Reshaping a minibinder against a HicB-like antitoxin

The starting design was an 82-residue minibinder modelled against a bacterial protein containing a HicB-like antitoxin domain. Its strands lay mainly against a helix of the target, while its loops reached along that helix and onto the neighbouring strands.

Target sequence: MKDLSKYPFEIRPLSKKEGGGYMISFTDFSECISDGETIAEAIENGMDALQETIAALESLNMPVPEPDSGGSHSGKFIQRVPKSIHARLVMRAKQEDVSMNSLVLSILAESLGKREKV

Starting design: PPPPGARYTPVLAEPLPGGAVRVILRDDDGRYHLADVDADGRVRAAQPSPKPAEPREPRPARFLDPRLQRGARLAADHLRRQ

A model of the two together, with the target as the first chain:
Amino acid sequence: MKDLSKYPFEIRPLSKKEGGGYMISFTDFSECISDGETIAEAIENGMDALQETIAALESLNMPVPEPDSGGSHSGKFIQRVPKSIHARLVMRAKQEDVSMNSLVLSILAESLGKREKV
Amino acid sequence: PPPPGARYTPVLAEPLPGGAVRVILRDDDGRYHLADVDADGRVRAAQPSPKPAEPREPRPARFLDPRLQRGARLAADHLRRQ
């Protein structure tokens, strides 16, 4: 049993157009979200949703994100880019004789101000 | 197998390459179903998980992304029609 109290969450009020109340989301998961009329209810419903999500992943033998991991993704994401940006990435990857993935990783690591051993 | 008219409650969804969506759903027996929904709306469901000793009461997941909402609905509809 994972310690549910270790998973960070965010709460925001819902607008009138959204139906009012409060929404809770767990940032380590793709979309693990719930809501409630009060903050306390939103937390209660959210903890139930989190527990259900973890149980589902475990039952299917799928990885459960660790707390503060930034998501259930194992370092993967999908980004749509304009055709011109895609073409520049392809050209630069060919010029540097590296895979597209390696090039993108180098660019992201440099931009975030951290050096990563690859 | 679940009886006809069983509920399938989405638990988690995530986008996949090519506009597809992966959805996890819970049936009334507490089994979890993994289903992939492609961009055309076609659903491929995997073998469900074993029935748990103490099934939990499901709470429907909420999705903000319309692609996930659609995928979850299509996956649930597909499983109901089996």

On the target helix, Glu52 met the binder's Val11, Arg26, Tyr32 and Arg56. The binder's Tyr32 also lay across target Ala55, Ala56, Ser59 and Leu60, and its Arg59 paired with target Asp48. At the target's strands, binder Arg62 formed a salt bridge with Asp35, and binder Leu64 rested on Met23 and Ile33.

Nothing here was measured experimentally; all structures and binding effects are computational predictions. Each round altered the best design so far, called the template, and was compared with it.

Round 1 changed leucine 12 to threonine in the binder's first strand, and the predicted consequence for complex formation was a large loss. Leu12 had rested against target Thr53, whereas the variant could not be placed reliably on the target. Threonine is shorter and more polar, so it probably supplied too little nonpolar surface. Leucine stayed.

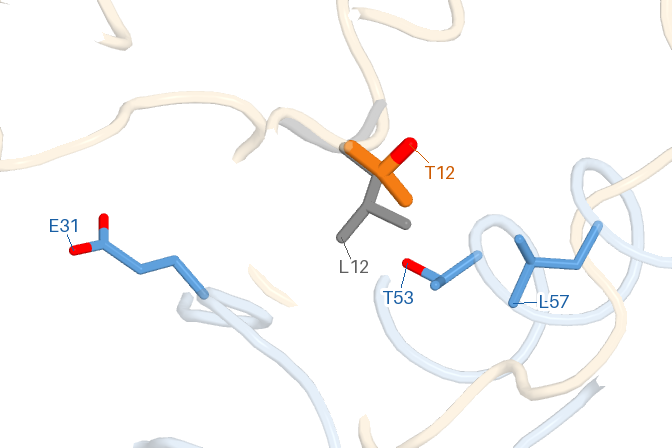
Leucine 12 to threonine, laid onto the template's pose, with the old side chain gray, the new one orange and target Glu31, Thr53 and Leu57 blue. Here and below, any dashes link polar atoms that lie close in one sampled model; the discussion ignores those that don't recur across predictions.

Round 2 changed tyrosine 32 to valine in the third strand and aspartate 65 to serine in a loop. The predicted effect on binding was negative. Tyr32 had covered part of the target helix and hydrogen-bonded to its Glu52, while Asp65 had only grazed target Glu31. No dependable arrangement emerged for the variant. Losing the ring is a plausible cause, though the changes were not separated, and neither was kept.

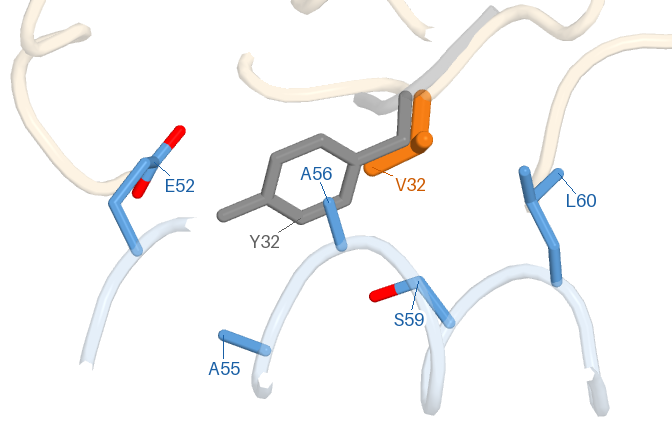
Tyrosine 32 to valine, with target Glu52, Ala55, Ala56, Ser59 and Leu60.

Round 3 changed glutamate 14 to arginine in the first strand, glutamine 47 to aspartate in the fourth and arginine 59 to tyrosine in a loop. With these, the binder was predicted to hold the target more firmly. Position 59 gave up its salt bridge to target Asp48, but the tyrosine lay along the target's Asn45, Asp48, Ala49 and Glu52, with a hydrogen bond to Ser34 and a backbone hydrogen bond to Glu52. A ring with a polar tip may suit this junction of helix and strand. Binder Leu64 lost contact with target Met23. Arg14 and Asp47 had no stable partners, yet may have contributed, and all three changes entered the template.

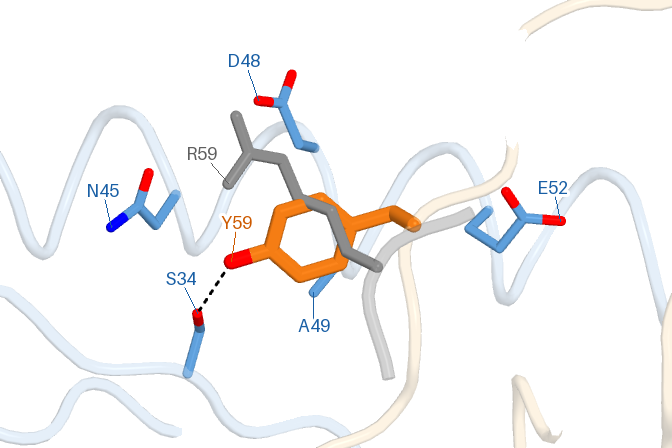
Arginine 59 to tyrosine, with target Ser34, Asn45, Asp48, Ala49 and Glu52.

Round 4 changed leucine 12 to isoleucine and, in a loop, arginine 56 to asparagine. The computed consequence was a loss of binding. Ile12 still touched target Glu31 but exchanged Thr53 and Leu57 for Cys32. The short, neutral Asn56 could not keep the salt bridge to target Glu52, and binder Tyr59 no longer lay against that glutamate. Either change could have been responsible, and both were dropped.

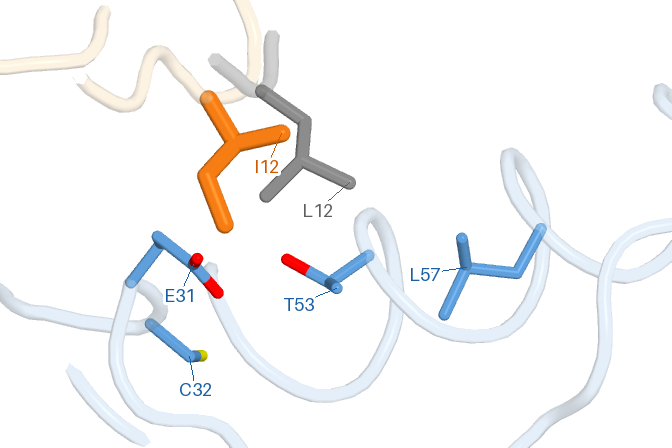
Leucine 12 to isoleucine, with target Glu31, Cys32, Thr53 and Leu57.

Round 5 changed proline 48 to valine in the fourth strand, and the modelled effect on binding was strongly negative. Pro48 had made no lasting contact with the target, and the variant's placement was uncertain, so the contacts do not explain the result. The template was unchanged.

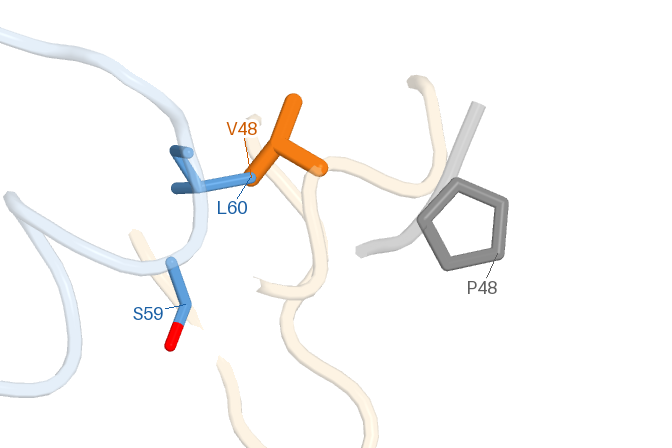
Proline 48 to valine, laid onto the template's pose, with target Ser59 and Leu60.

Round 6 changed proline 50 to asparagine and glutamate 57 to arginine, both at loop positions. The resulting binder was expected to hold the target less firmly. Position 50 lost a faint contact with target Ser59, and position 57 still only brushed target Glu52. Binder Leu64 regained target Met23, but Tyr59 lost its backbone hydrogen bond to target Glu52, which suggests a shift in the loop. Neither change was kept.

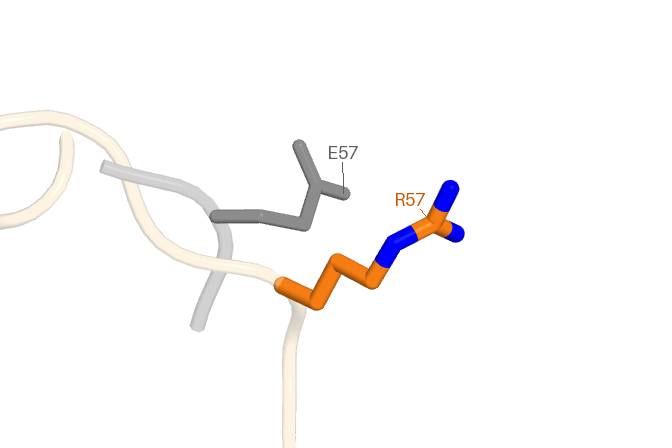
Glutamate 57 to arginine, with no target residue near enough to be drawn.

Round 7 changed serine 49 to arginine and glutamate 57 to serine, again at loop positions. For complex formation, the prediction was a large loss. Ser49 had sat against target Ser59, while Glu57 had been marginal to the interface. The variant found no convincing fit, perhaps because arginine crowded a space suited to a small residue, and it was set aside.

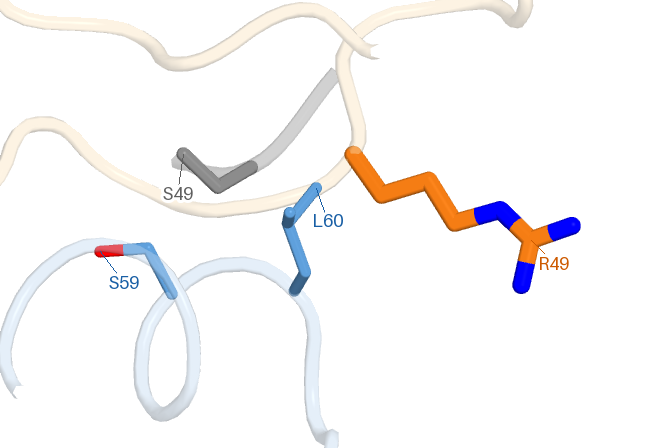
Serine 49 to arginine, with target Ser59 and Leu60.

Round 8 changed valine 11 to phenylalanine in the first strand and arginine 56 to glutamine. The predicted effect on binding was severely negative. Both original residues had touched target Glu52, and the new complex could not be modelled with confidence. The ring may have been too bulky, and glutamine, like asparagine before it, lacked the charge for a salt bridge. The template stood.

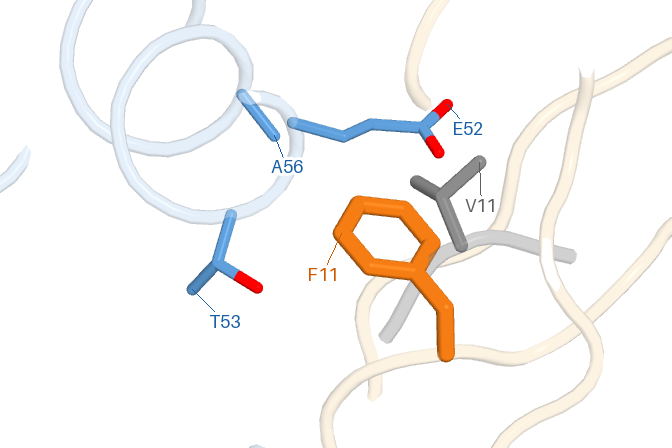
Valine 11 to phenylalanine, with target Glu52, Thr53 and Ala56.

Round 9 changed alanine 6 to tyrosine in a loop and glycine 71 to alanine in the binder's helix. With this pair, the modelled binder held the target more firmly. Neither position had a steady target contact before or after, so the interface offers no explanation. Alanine generally favors a helix more than glycine does and may have steadied the fold. Both changes were carried forward.

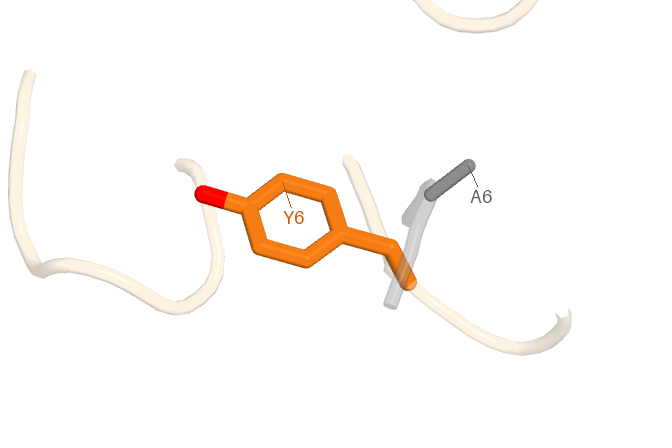
Alanine 6 to tyrosine, with no target residue close enough to show.

Round 10 changed alanine 13 to arginine in the first strand and tyrosine 32 to leucine. The computed consequence for the complex was a large loss. Ala13 had only skimmed target Glu31, whereas Tyr32 had offered the target helix a flat ring and a hydroxyl, both of which leucine lacks. The variant had no trustworthy placement, and this round alone could not divide the blame. Both changes were discarded.

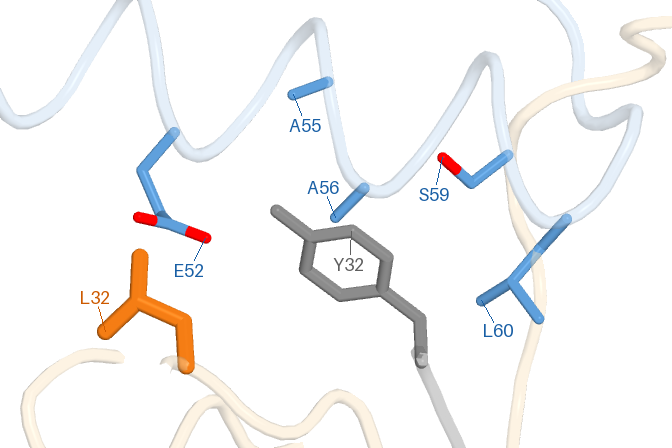
Tyrosine 32 to leucine, laid onto the template's pose, with target Glu52, Ala55, Ala56, Ser59 and Leu60.

Round 11 changed glutamate 54 to proline and phenylalanine 63 to isoleucine, and the predicted effect on binding was positive. Neither loop position engaged the target steadily in either design. Elsewhere, binder Arg26 recovered the salt bridge to target Glu52 seen at the start, and Leu12 lost contact with target Thr53. The benefit may have been indirect, for instance through proline stiffening the loop. Both changes joined the template.

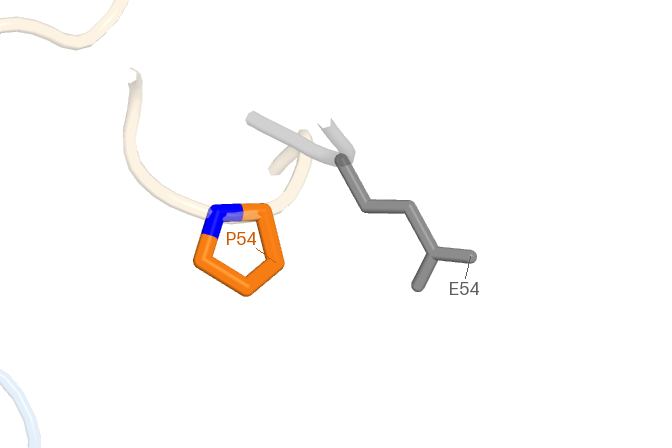
Glutamate 54 to proline, with no target residue within drawing range.

Round 12 changed arginine 26 to asparagine in the second strand, and the binder was predicted to hold the target far less firmly. The change removed the side chain that had paired with target Glu52 and left the binding mode unresolved. Arginine's reach and positive charge probably mattered here, and it was retained.

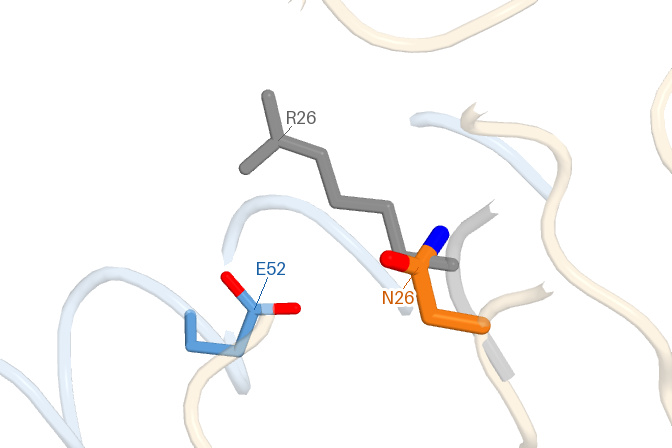
Arginine 26 to asparagine, with target Glu52.

Round 13 changed tyrosine 32 to serine, and the expected consequence for complex formation was a large loss. Tyr32 had hydrogen-bonded to target Glu52 and covered Ala55, Ala56, Ser59 and Leu60; with serine, no reliable complex emerged. Serine keeps a hydroxyl, while the earlier valine and leucine offered nonpolar surface, so the site appears to need tyrosine's combination of breadth, reach and hydrogen bonding. Tyrosine stayed.

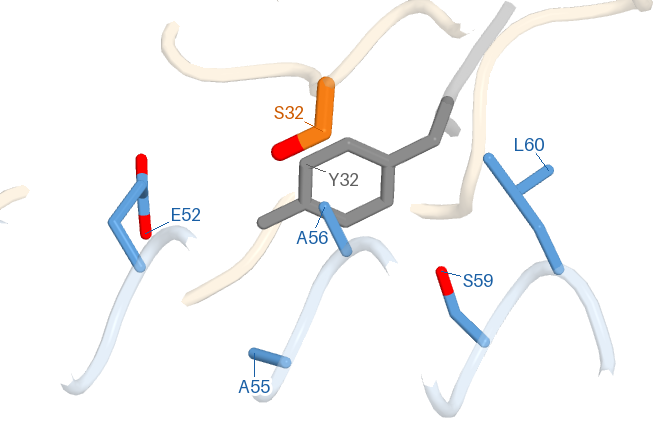
Tyrosine 32 to serine, with target Glu52, Ala55, Ala56, Ser59 and Leu60.

Round 14 changed alanine 13 to arginine on its own. The computed effect on binding was strongly negative. Ala13 had lain at the fringe of target Glu31, but an opposite charge there yielded no credible bound arrangement. There may have been too little room for arginine, which could also have sufficed to cause the loss in round 10. Alanine remained.

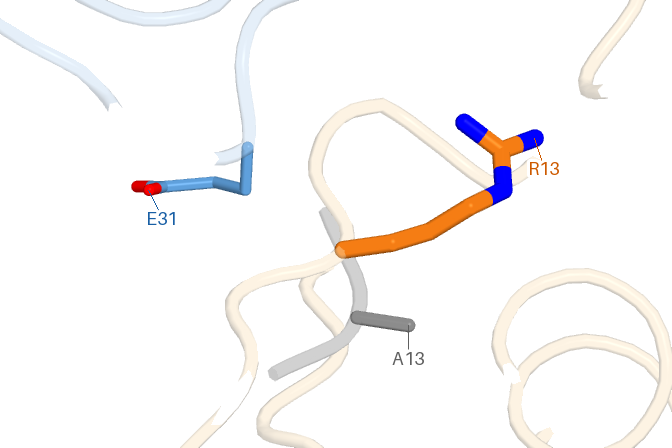
Alanine 13 to arginine, with target Glu31.

Round 15 changed proline 48 to valine on the current template. With it, the binder was predicted to hold the target more firmly. Where proline had had no stable partner, valine lightly touched target Leu60. Binder Asp47 also settled against Leu60, and binder Ile24 against target Met62. Valine suits a strand and may have let its neighbours sit closer. The same change had caused a large predicted loss in round 5, so its value apparently depended on the changes adopted in between. This time it was kept.

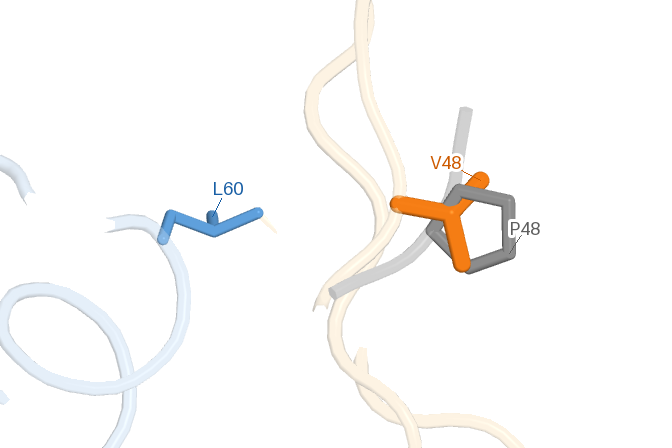
Proline 48 to valine, with target Leu60.

Round 16 changed leucine 12 to glutamine, aspartate 47 to glutamate and glutamate 57 to proline. The predicted consequence was a large loss of binding. Gln12 only grazed target Glu31 and Leu57, where leucine had fitted closely, and Glu47 loosened the contact with target Leu60. Salt bridges from binder Arg14 to target Glu31 and from binder Arg56 to target Glu52 disappeared, as did Tyr59's hydrogen bond to target Ser34. In exchange, Pro57 met target Asp48 and Glu52, binder Leu34 reached target Leu60 and Met62, and Tyr59 made a backbone-to-backbone hydrogen bond with target Ala49. These additions evidently did not compensate, and none of the changes was kept.

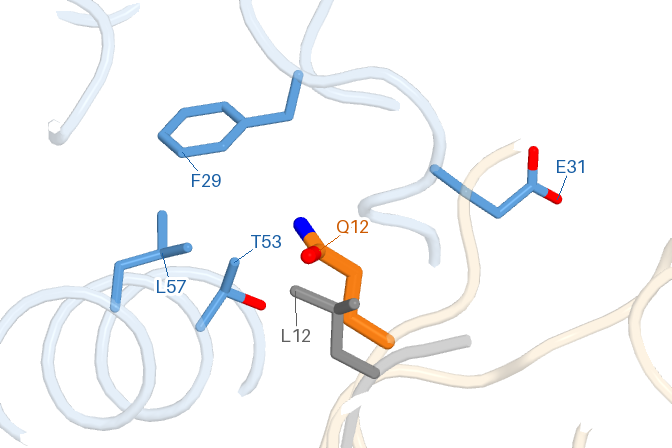
Leucine 12 to glutamine, with target Phe29, Glu31, Thr53 and Leu57.

The best design was the one from round 15, which had a confidently modelled interface and was predicted to bind far better than the start. Its new residues were Tyr6, Arg14, Asp47, Val48, Pro54, Tyr59, Ile63 and Ala71.

Final design: PPPPGYRYTPVLARPLPGGAVRVILRDDDGRYHLADVDADGRVRAADVSPKPAPPREPYPARILDPRLQRAARLAADHLRRQ

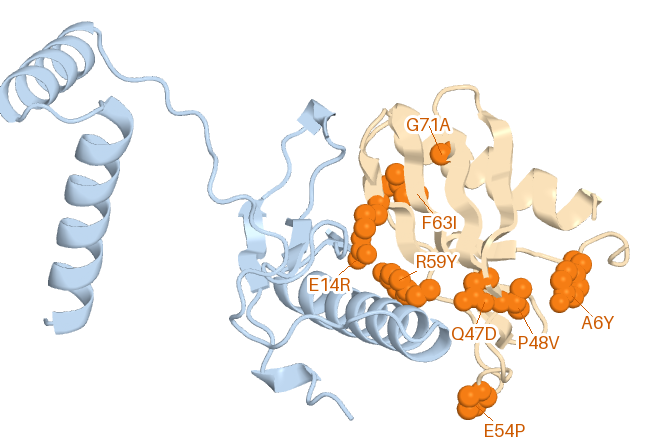
The whole final complex, with the target pale blue, the binder pale orange and the side chains that differ from the start as orange spheres.

Against this target, the predictions favor tyrosines at binder positions 32 and 59, the first covering the target helix and bonding to Glu52, the second linking that helix to target Ser34. They favor arginines facing the target's acidic residues: position 14 for Glu31, 62 for Asp35, and 56 for Glu52. Arg26 is also worth keeping, although its bridge to Glu52 came and went and was not among the final contacts. Medium-sized nonpolar side chains complete the interface, with binder Val11 against target Glu52, Leu12 against Leu57, Ile24 against Leu60 and Met62, and Leu64 against Ile33.

The predictions disfavor a polar residue at binder position 12, arginine at 13, a short neutral residue at 26 and loss of the tyrosine at 32. Bulk at 11 or 49 and loss of charge at 56 also look unfavorable, though these were tried only alongside other changes. Positions with little direct contact can still matter, and valine at 48 was favored only after other parts of the binder had changed.